Interviewer: The target is an Occultella protein of the pyridoxamine 5'-phosphate oxidase family: MTGASAGRTGLAHAATCRLATTGRRTGRPHVVSVWFVLEGDTLFVLARGVGTDWVRNVQAQPAVEICYRQARLAGRARLVADEQESHRAQAAWFAKYSGRLAGPTEDSPDATVIAIDLDR

The starting design is a 91-residue minibinder: SEFEEIIDEADVEDQKAIILYLIMNKYEYIMENGSDKDAKEKLKEFIEEMIENAKEDLKSAFKEDDDKEKARVLKKIIFLLEDLLEELDNQ

Modelled complex:
């Protein structure tokens, strides 16, 4: 079992991870904490739009890295354009975090979905 | 309200704006359903995790990005979340 495979198993159960993007002006790493859901080899993150730095960075350079504990997982980011993929991703994201937050399920706010297809 | 103002300002931290929305909805549920101790404990755990993540992002804002606006917003988010924890503990 490779370290990437072991990292994905732990990552699937993690509440957050770190997302490293390439700064579009500087070329330097830009790291943020993200709430995400992992389905298969694709990690989904919600954003309230495309105007934040990390979203602009991935649009300019889609190669990113997911950091969780000792694992460093390379991937490629994309804006989810397919409506069915977006709805599935949002449903999975809210199912993950609503289960941790007891009480009634609420409708999600409007959100943009970014997918990160992990290598291998 | 102060919370709504912070949510609007949290757009520079768009992930946190979405999470704050969820937290407020569950907080309002707890205030209306005070006997649901399981919901209260789960919300406290979630808020604590968000505080830790915000503190990590605050370090990055100072060291890597030198982004004063991001740092200002992160500090407000942390203050709000710590205040919510205190209110939940006083329930």
């Amino acid at each position: 079992m490779t370290g990437a495979s072991a990292g994905r198993t732990g990552l699937a159960h993690a509440a957050t991870c770190r997302l490293a993007t390439t700064g579009r002006r500087t070329g330097r790493p830009h790291v943020v904490s993200v709430w995400f859901v992992l389905e298969g080899d694709t990690l989904f993150v919600l954003a309230r739009g495309v105007g934040t730095d990390w979203v602009r960075n991935v649009q300019a350079q889609p190669a990113v890295e997911i950091c969780y504990r000792q694992a460093r997982l390379a991937g490629r980011a994309r804006l989810v354009a397919d409506e069915q993929e977006s709805h599935r991703a949002q449903a999975a994201w809210f199912a993950k975090y609503s289960g941790r937050l007891a009480g009634p399920t609420e409708d999600s706010p409007d959100a943009t979905v970014i997918a990160i297809d992990l290598d291998r | 309200s102060e919370f709504e103002e912070i949510i609007d300002e949290a757009d520079v931290e768009d992930q946190k704006a979405i999470i704050l929305y969820l937290i407020m909805n569950k907080y309002e549920y707890i205030m209306e359903n005070g006997s649901d101790k399981d919901a209260k404990e789960k919300l406290k755990e979630f808020i604590e995790e968000m505080i830790e993540n915000a503190k990590e992002d605050l370090k990055s804002a100072f060291k890597e990005d030198d982004d004063k606006e991001k740092a200002r917003v992160l500090k407000k988010i942390i203050f709000l979340l710590e205040d919510l924890l205190e209110e939940l503990d006083n329930q």

Where do they meet?

Designer: The binder's second and third helices cover an aromatic patch formed by target Trp35, Trp93, Phe94 and Tyr97, with target Arg18, Arg48 and Arg100 around it. The structures, and every verdict on whether binding rises, falls or holds, come from computation rather than measurement.

Interviewer: How would predicted binding shift if the binder took on Asp14Leu + Asn53Ala?

Designer: It would probably strengthen, so this becomes the template, the design later swaps build on. Leu14 gives up aspartate's hydrogen bond to target Trp54 but adds target Pro109 and Ala111, plausibly suiting their nonpolar surface. Ala53 loses a hydrogen bond to target Thr16, while its backbone bonds to target Ser33. The pose shifts too, and neither swap can take sole credit.

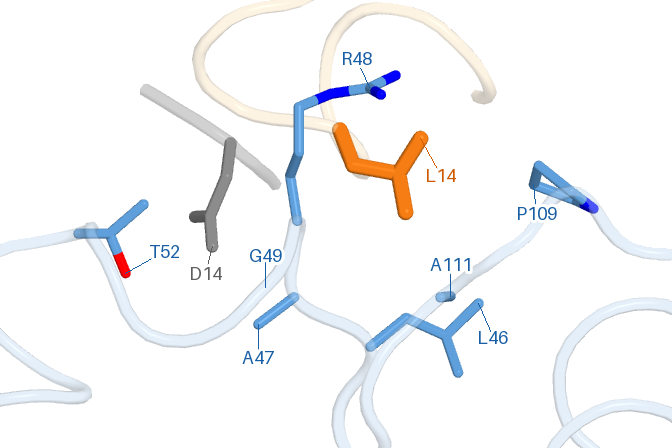
Asp14Leu near target Ala47, Arg48, Pro109 and Ala111, with the old side chain gray, the new one orange and target residues blue. These views use one predicted model apiece and draw its polar contacts as dashes; only those that persist from model to model count as bonds in the text.

Interviewer: Is Gln15Ala + Lys26Glu + Met50Leu predicted to gain or lose affinity?

Designer: Likely to lose a great deal, and no reliable pose emerges. In the template, Gln15 hydrogen-bonds to the backbone of target Trp35, Met50 lies against that tryptophan, and Lys26 meets target Leu101. Alanine cannot make glutamine's bond, which is one possible cause.

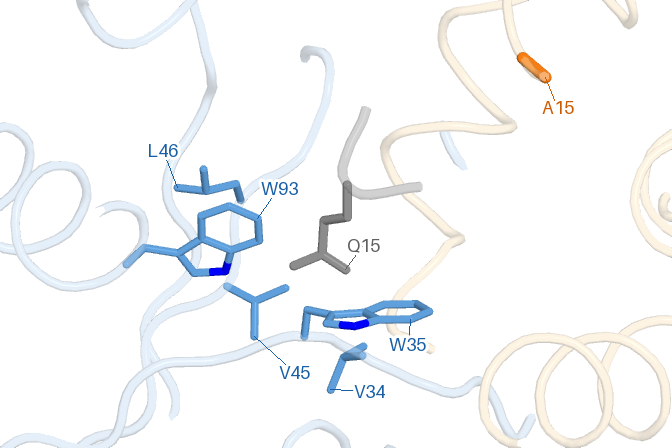
Gln15Ala in an overlay with target Val34, Trp35 and Trp93.

Interviewer: Can Lys16Gly + Asn25Glu be regarded as beneficial?

Designer: No, it is predicted to be detrimental. Gly16 loses lysine's contact with target Trp35, while Glu25 only grazes target Thr105. The binder shifts, and its Leu14 leaves target Ala47, Arg48 and Ala111. Glycine may also loosen the helix.

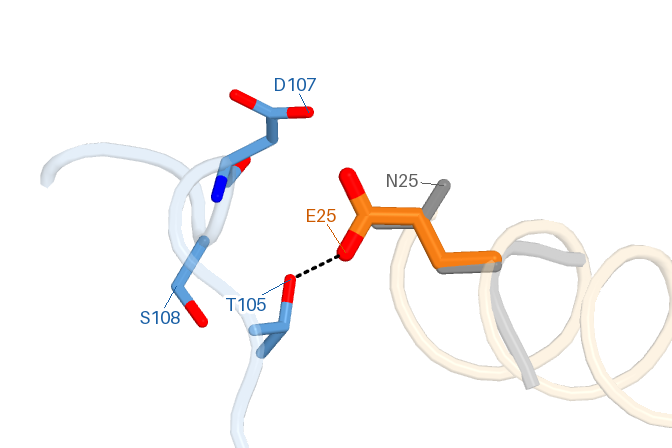
Asn25Glu in an overlay with target Thr105, Asp107 and Ser108.

Interviewer: Relative to the template, would Ile23Val + Leu43Ser + Ala53Glu + Glu56Asp be expected to raise or lower binding?

Designer: Lower it sharply, most likely, with no dependable placement. Ile23 and, lightly, Leu43 touch target Leu101 in the template, and both shrink. Glu53 may crowd the spot beside target Thr16 and Trp35, while Glu56 has little contact to lose.

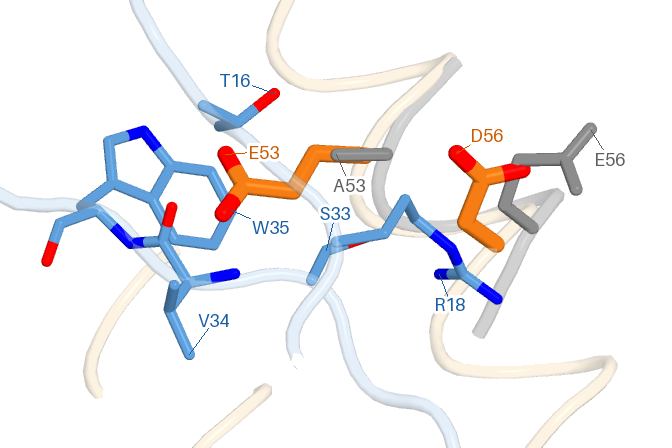
Ala53Glu + Glu56Asp in an overlay with target Thr16, Arg18, Ser33 and Trp35.

Interviewer: Would Asp8Asn + Val12Ile + Leu22Met + Lys26Glu be expected to compromise the binder's hold?

Designer: Unlikely; the hold would probably tighten, and all four carry forward. Met22 keeps leucine's contacts with target Tyr97 and Leu101 and adds target Phe94 and Thr105, perhaps through its longer, flexible reach. The Ile12 backbone bonds to target Arg48, and Asn8 makes no lasting contact. Glu26 trades target Leu101 for a brush with Ala102, and is evidently tolerable in this company.

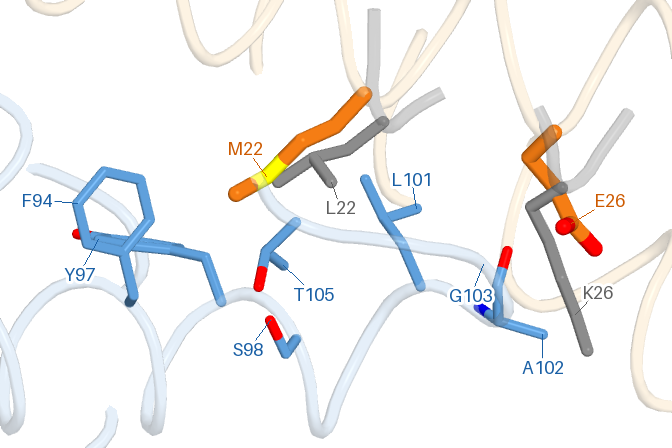
Leu22Met + Lys26Glu near target Phe94, Tyr97, Leu101 and Thr105.

Interviewer: What consequence does Phe46Tyr + Glu56Gln have?

Designer: Predicted binding becomes much weaker. Tyr46 retains target Tyr97, Arg100 and Leu101 but loses Trp35, so the added hydroxyl may fit poorly there. Gln56 settles against target Arg18, without the charge of the glutamate that skimmed it.

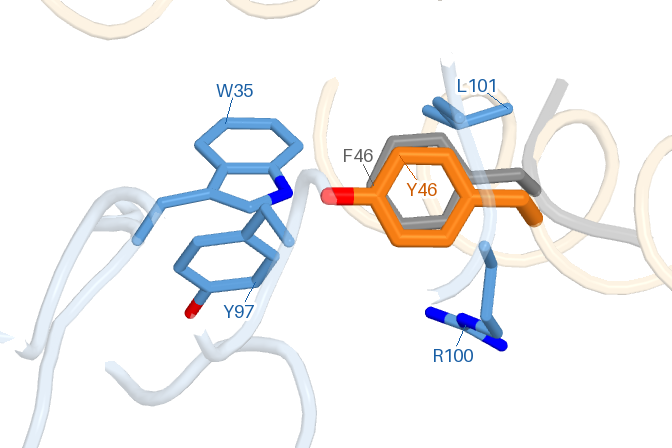
Phe46Tyr among target Trp35, Tyr97, Arg100 and Leu101.

Interviewer: How would modelled binding respond to Met22Val + Glu64Met?

Designer: It would likely weaken greatly, leaving the pose uncertain. Short, branched valine probably cannot span target Phe94, Tyr97, Leu101 and Thr105 as methionine does. The glutamate resting on target His30 is replaced too, so the cause may be shared.

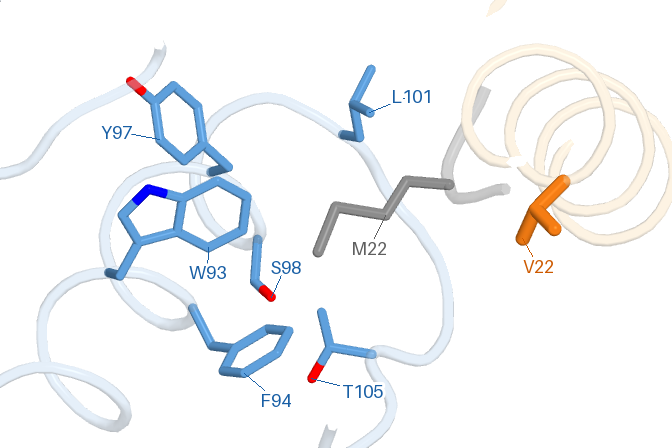
Met22Val in an overlay with target Phe94, Tyr97, Leu101 and Thr105.

Interviewer: Is Glu13Leu + Phe46Met + Glu56Trp + Lys70His expected to gain or lose affinity?

Designer: It is predicted to lose affinity. Leu13 cannot keep glutamate's hydrogen bond to target Trp54, and Met46 retains only target Tyr97 from the ring's broad footprint. Trp56 leans on target Arg18, His70 drops faint contacts with target His30 and Val32, and the pose moves.

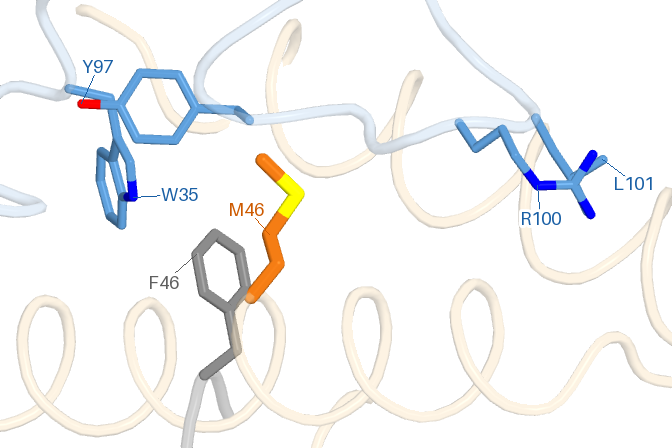
Phe46Met among target Trp35, Tyr97, Arg100 and Leu101.

Interviewer: Is Lys16Met + Tyr29Arg beneficial for engaging the target?

Designer: Yes, it is predicted to help, and it becomes the template. The contacts explain little: Met16, like the lysine, only skims target Trp35, and Arg29 just reaches target Ala102. Elsewhere, binder Asp65 gains a hydrogen bond to target His30, while Ile12 loses its bond to target Arg48.

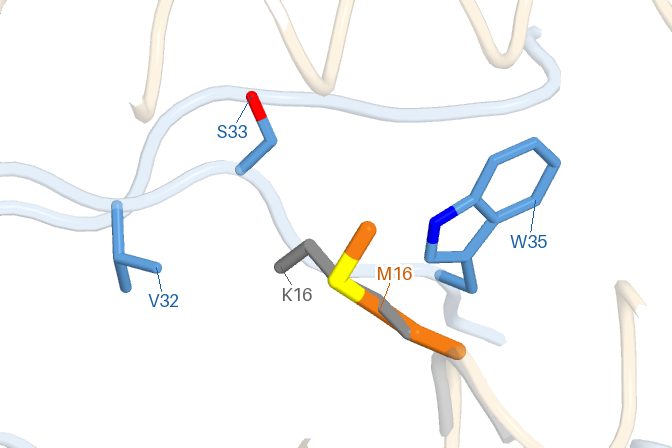
Lys16Met beside target Val32, Ser33 and Trp35.

Interviewer: Is Gln15Glu + Phe46Leu predicted to raise or lower binding?

Designer: Lower it, most likely. Glu15 still bonds to the backbone of target Trp35, but brings a charge into largely nonpolar surroundings, where shedding water is probably costly. Leu46 keeps target Trp35 and Leu101 yet loses Tyr97 and Arg100. Binder Glu49 also loses its salt bridge to that arginine.

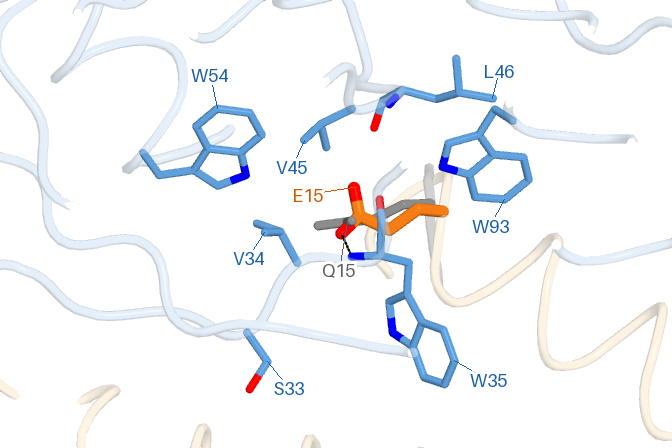
Gln15Glu near target Val34, Trp35 and Trp93.

Interviewer: Would Ile18Val + Ile19Phe + Phe46Tyr + Ser60Asp likely compromise the hold?

Designer: Yes, probably severely, and no trustworthy pose remains. In the template, the two isoleucines together cover target Trp35, Trp93, Phe94 and Tyr97, so shrinking one and enlarging the other may spoil the fit. Tyr46 recurs, and the serine that bonds to target Arg18 and the Val31 backbone is replaced.

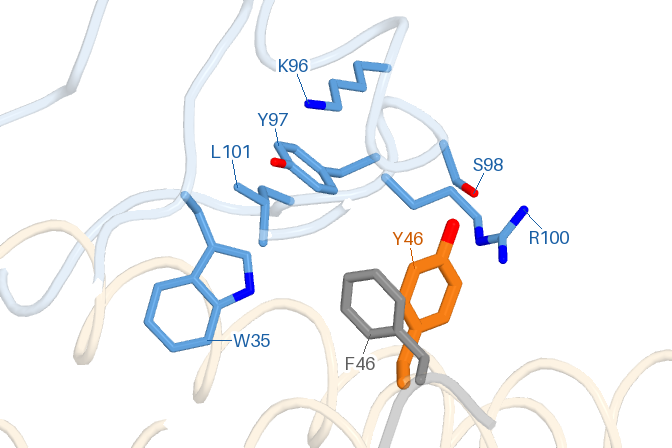
Phe46Tyr with target Trp35, Tyr97, Arg100 and Leu101.

Interviewer: What follows from Tyr21Asn + Ala53Leu + Glu64Trp?

Designer: Binding is expected to become far weaker. Leu53 touches target Thr16, Ser33 and Trp35, but alanine's backbone bond to that serine disappears, suggesting that bulk fits badly. Trp64 rests on target Pro29, which glutamate only grazes. Neither residue at binder position 21 makes steady contact.

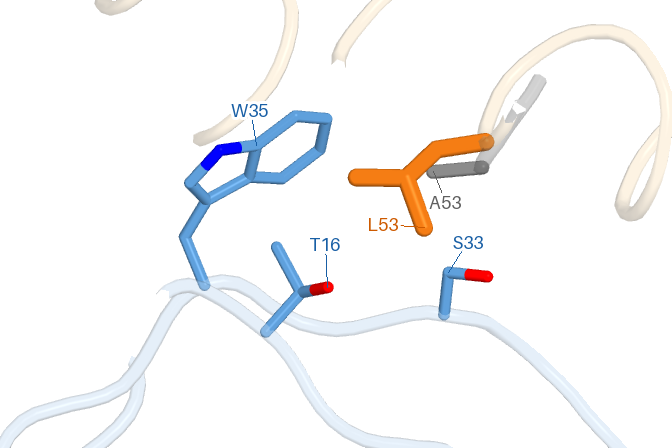
Ala53Leu beside target Thr16, Ser33 and Trp35.

Interviewer: How would computed binding shift with Met16Asn + Glu56Lys + Glu87Lys?

Designer: It would probably strengthen, and these join the template. Asn16 turns methionine's glancing contact with target Trp35 into a hydrogen bond, and binder Gln15 adds one to the target Ser33 backbone. These may offset binder Glu49 losing its salt bridge to target Arg100. Lys56 lies against target Arg18 despite their like charges, while Lys87 stays off the interface.

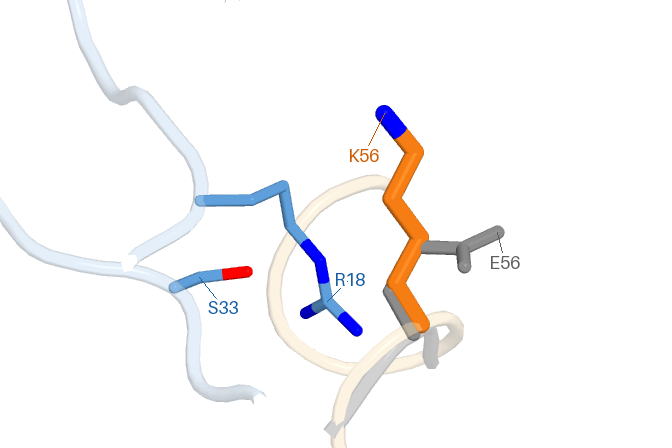
Glu56Lys beside target Arg18 and Ser33.

Interviewer: Is affinity predicted to rise or fall with Gln15Ala + Tyr21Lys + Asn25Lys + Lys59Ala?

Designer: Likely to fall steeply, with no convincing pose. Alanine removes the glutamine's bonds to the backbone of target Ser33 and Trp35, making it a suspect again. Asn25 rests on target Ala102 in the template, whereas Tyr21 and Lys59 have no steady partners.

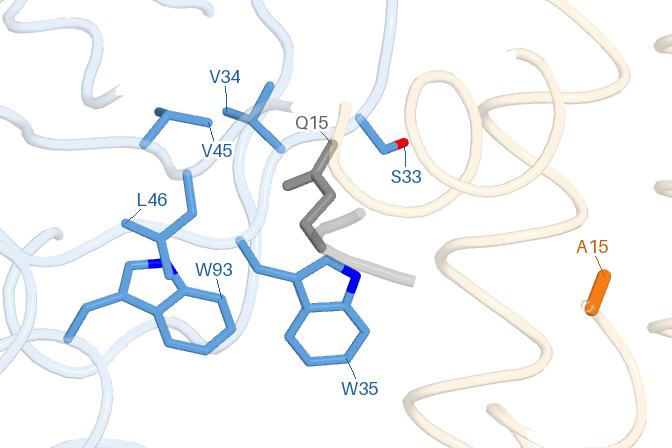
Gln15Ala in an overlay with target Ser33, Val34 and Trp35.

Interviewer: Can Asp11His + Asp36Ser + Lys70Glu be considered beneficial?

Designer: No, it is predicted to be highly detrimental. Positions 11 and 36 make no steady contact before or after, and Glu70 loses only lysine's light touch on target His30 and Val32. The pose shifts and binder Asp65 stops bonding to target His30, but that hardly explains so large a drop.

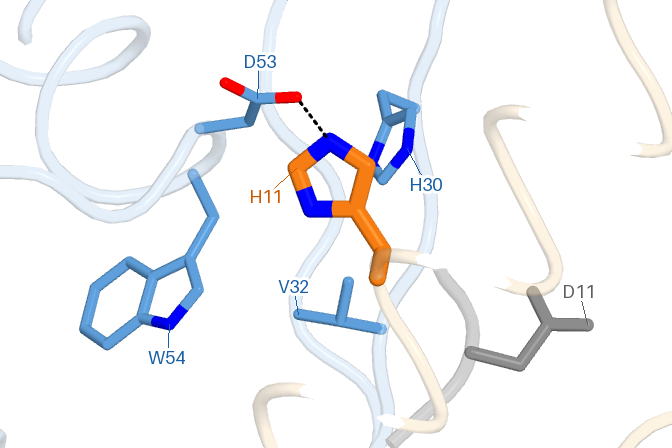
Asp11His in an overlay with target His30, Val32, Asp53 and Trp54.

Interviewer: Against the template, would Leu14Ser + Lys42Gln be expected to raise or lower binding?

Designer: Lower it greatly, most likely. Ser14 keeps target Ala47 but loses Arg48 and Ala111, and binder Glu13, Gln15 and Asn16 each lose a hydrogen bond. Leucine's bulk may steady that whole stretch, although Gln42 also changes things, sitting more closely on target Arg100 than lysine does.

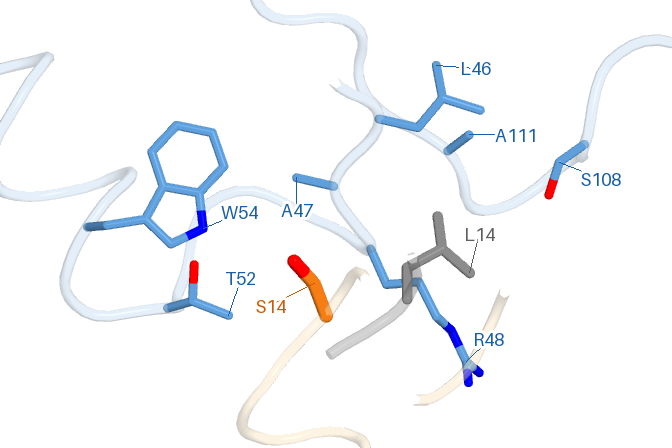
Leu14Ser near target Ala47, Arg48 and Ala111.

Interviewer: Which design comes out best overall?

Designer: The template from the Met16Asn + Glu56Lys + Glu87Lys round, with a confidently modelled interface and far better predicted binding than the start: SEFEEIINEADIELQNAIILYMIMNEYERIMENGSDKDAKEKLKEFIEEMIEAAKKDLKSAFKEDDDKEKARVLKKIIFLLEDLLEKLDNQ

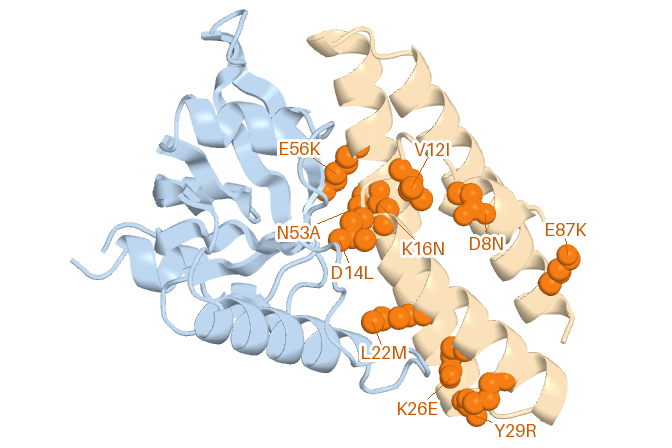
The whole final complex, with the target pale blue, the binder pale orange and side chains that differ from the start as orange spheres.

Interviewer: What does this target want from a binder?

Designer: Every round combines swaps, so individual preferences are inferences. The predictions favor a nonpolar core over the target's aromatic patch: binder Ile18, Ile19, a long flexible Met22, Phe46 and Met50. Leu14 covers target Ala47, Arg48 and Ala111 alongside.

Around that core they favor well-placed polar partners. Binder Gln15 bonds to the backbone of target Ser33 and Trp35, Asn16 to target Trp35, and Glu13 to target Trp54. Binder Asp57 and Ser60 hold target Arg18, and Asp65 meets target His30. A small residue suits binder position 53.

They disfavor shrinking binder positions 14 or 22, alanine or glutamate at 15, glycine at 16, and leucine or glutamate at 53. At position 46, every variant with tyrosine, methionine or leucine is predicted to bind more weakly than its phenylalanine template.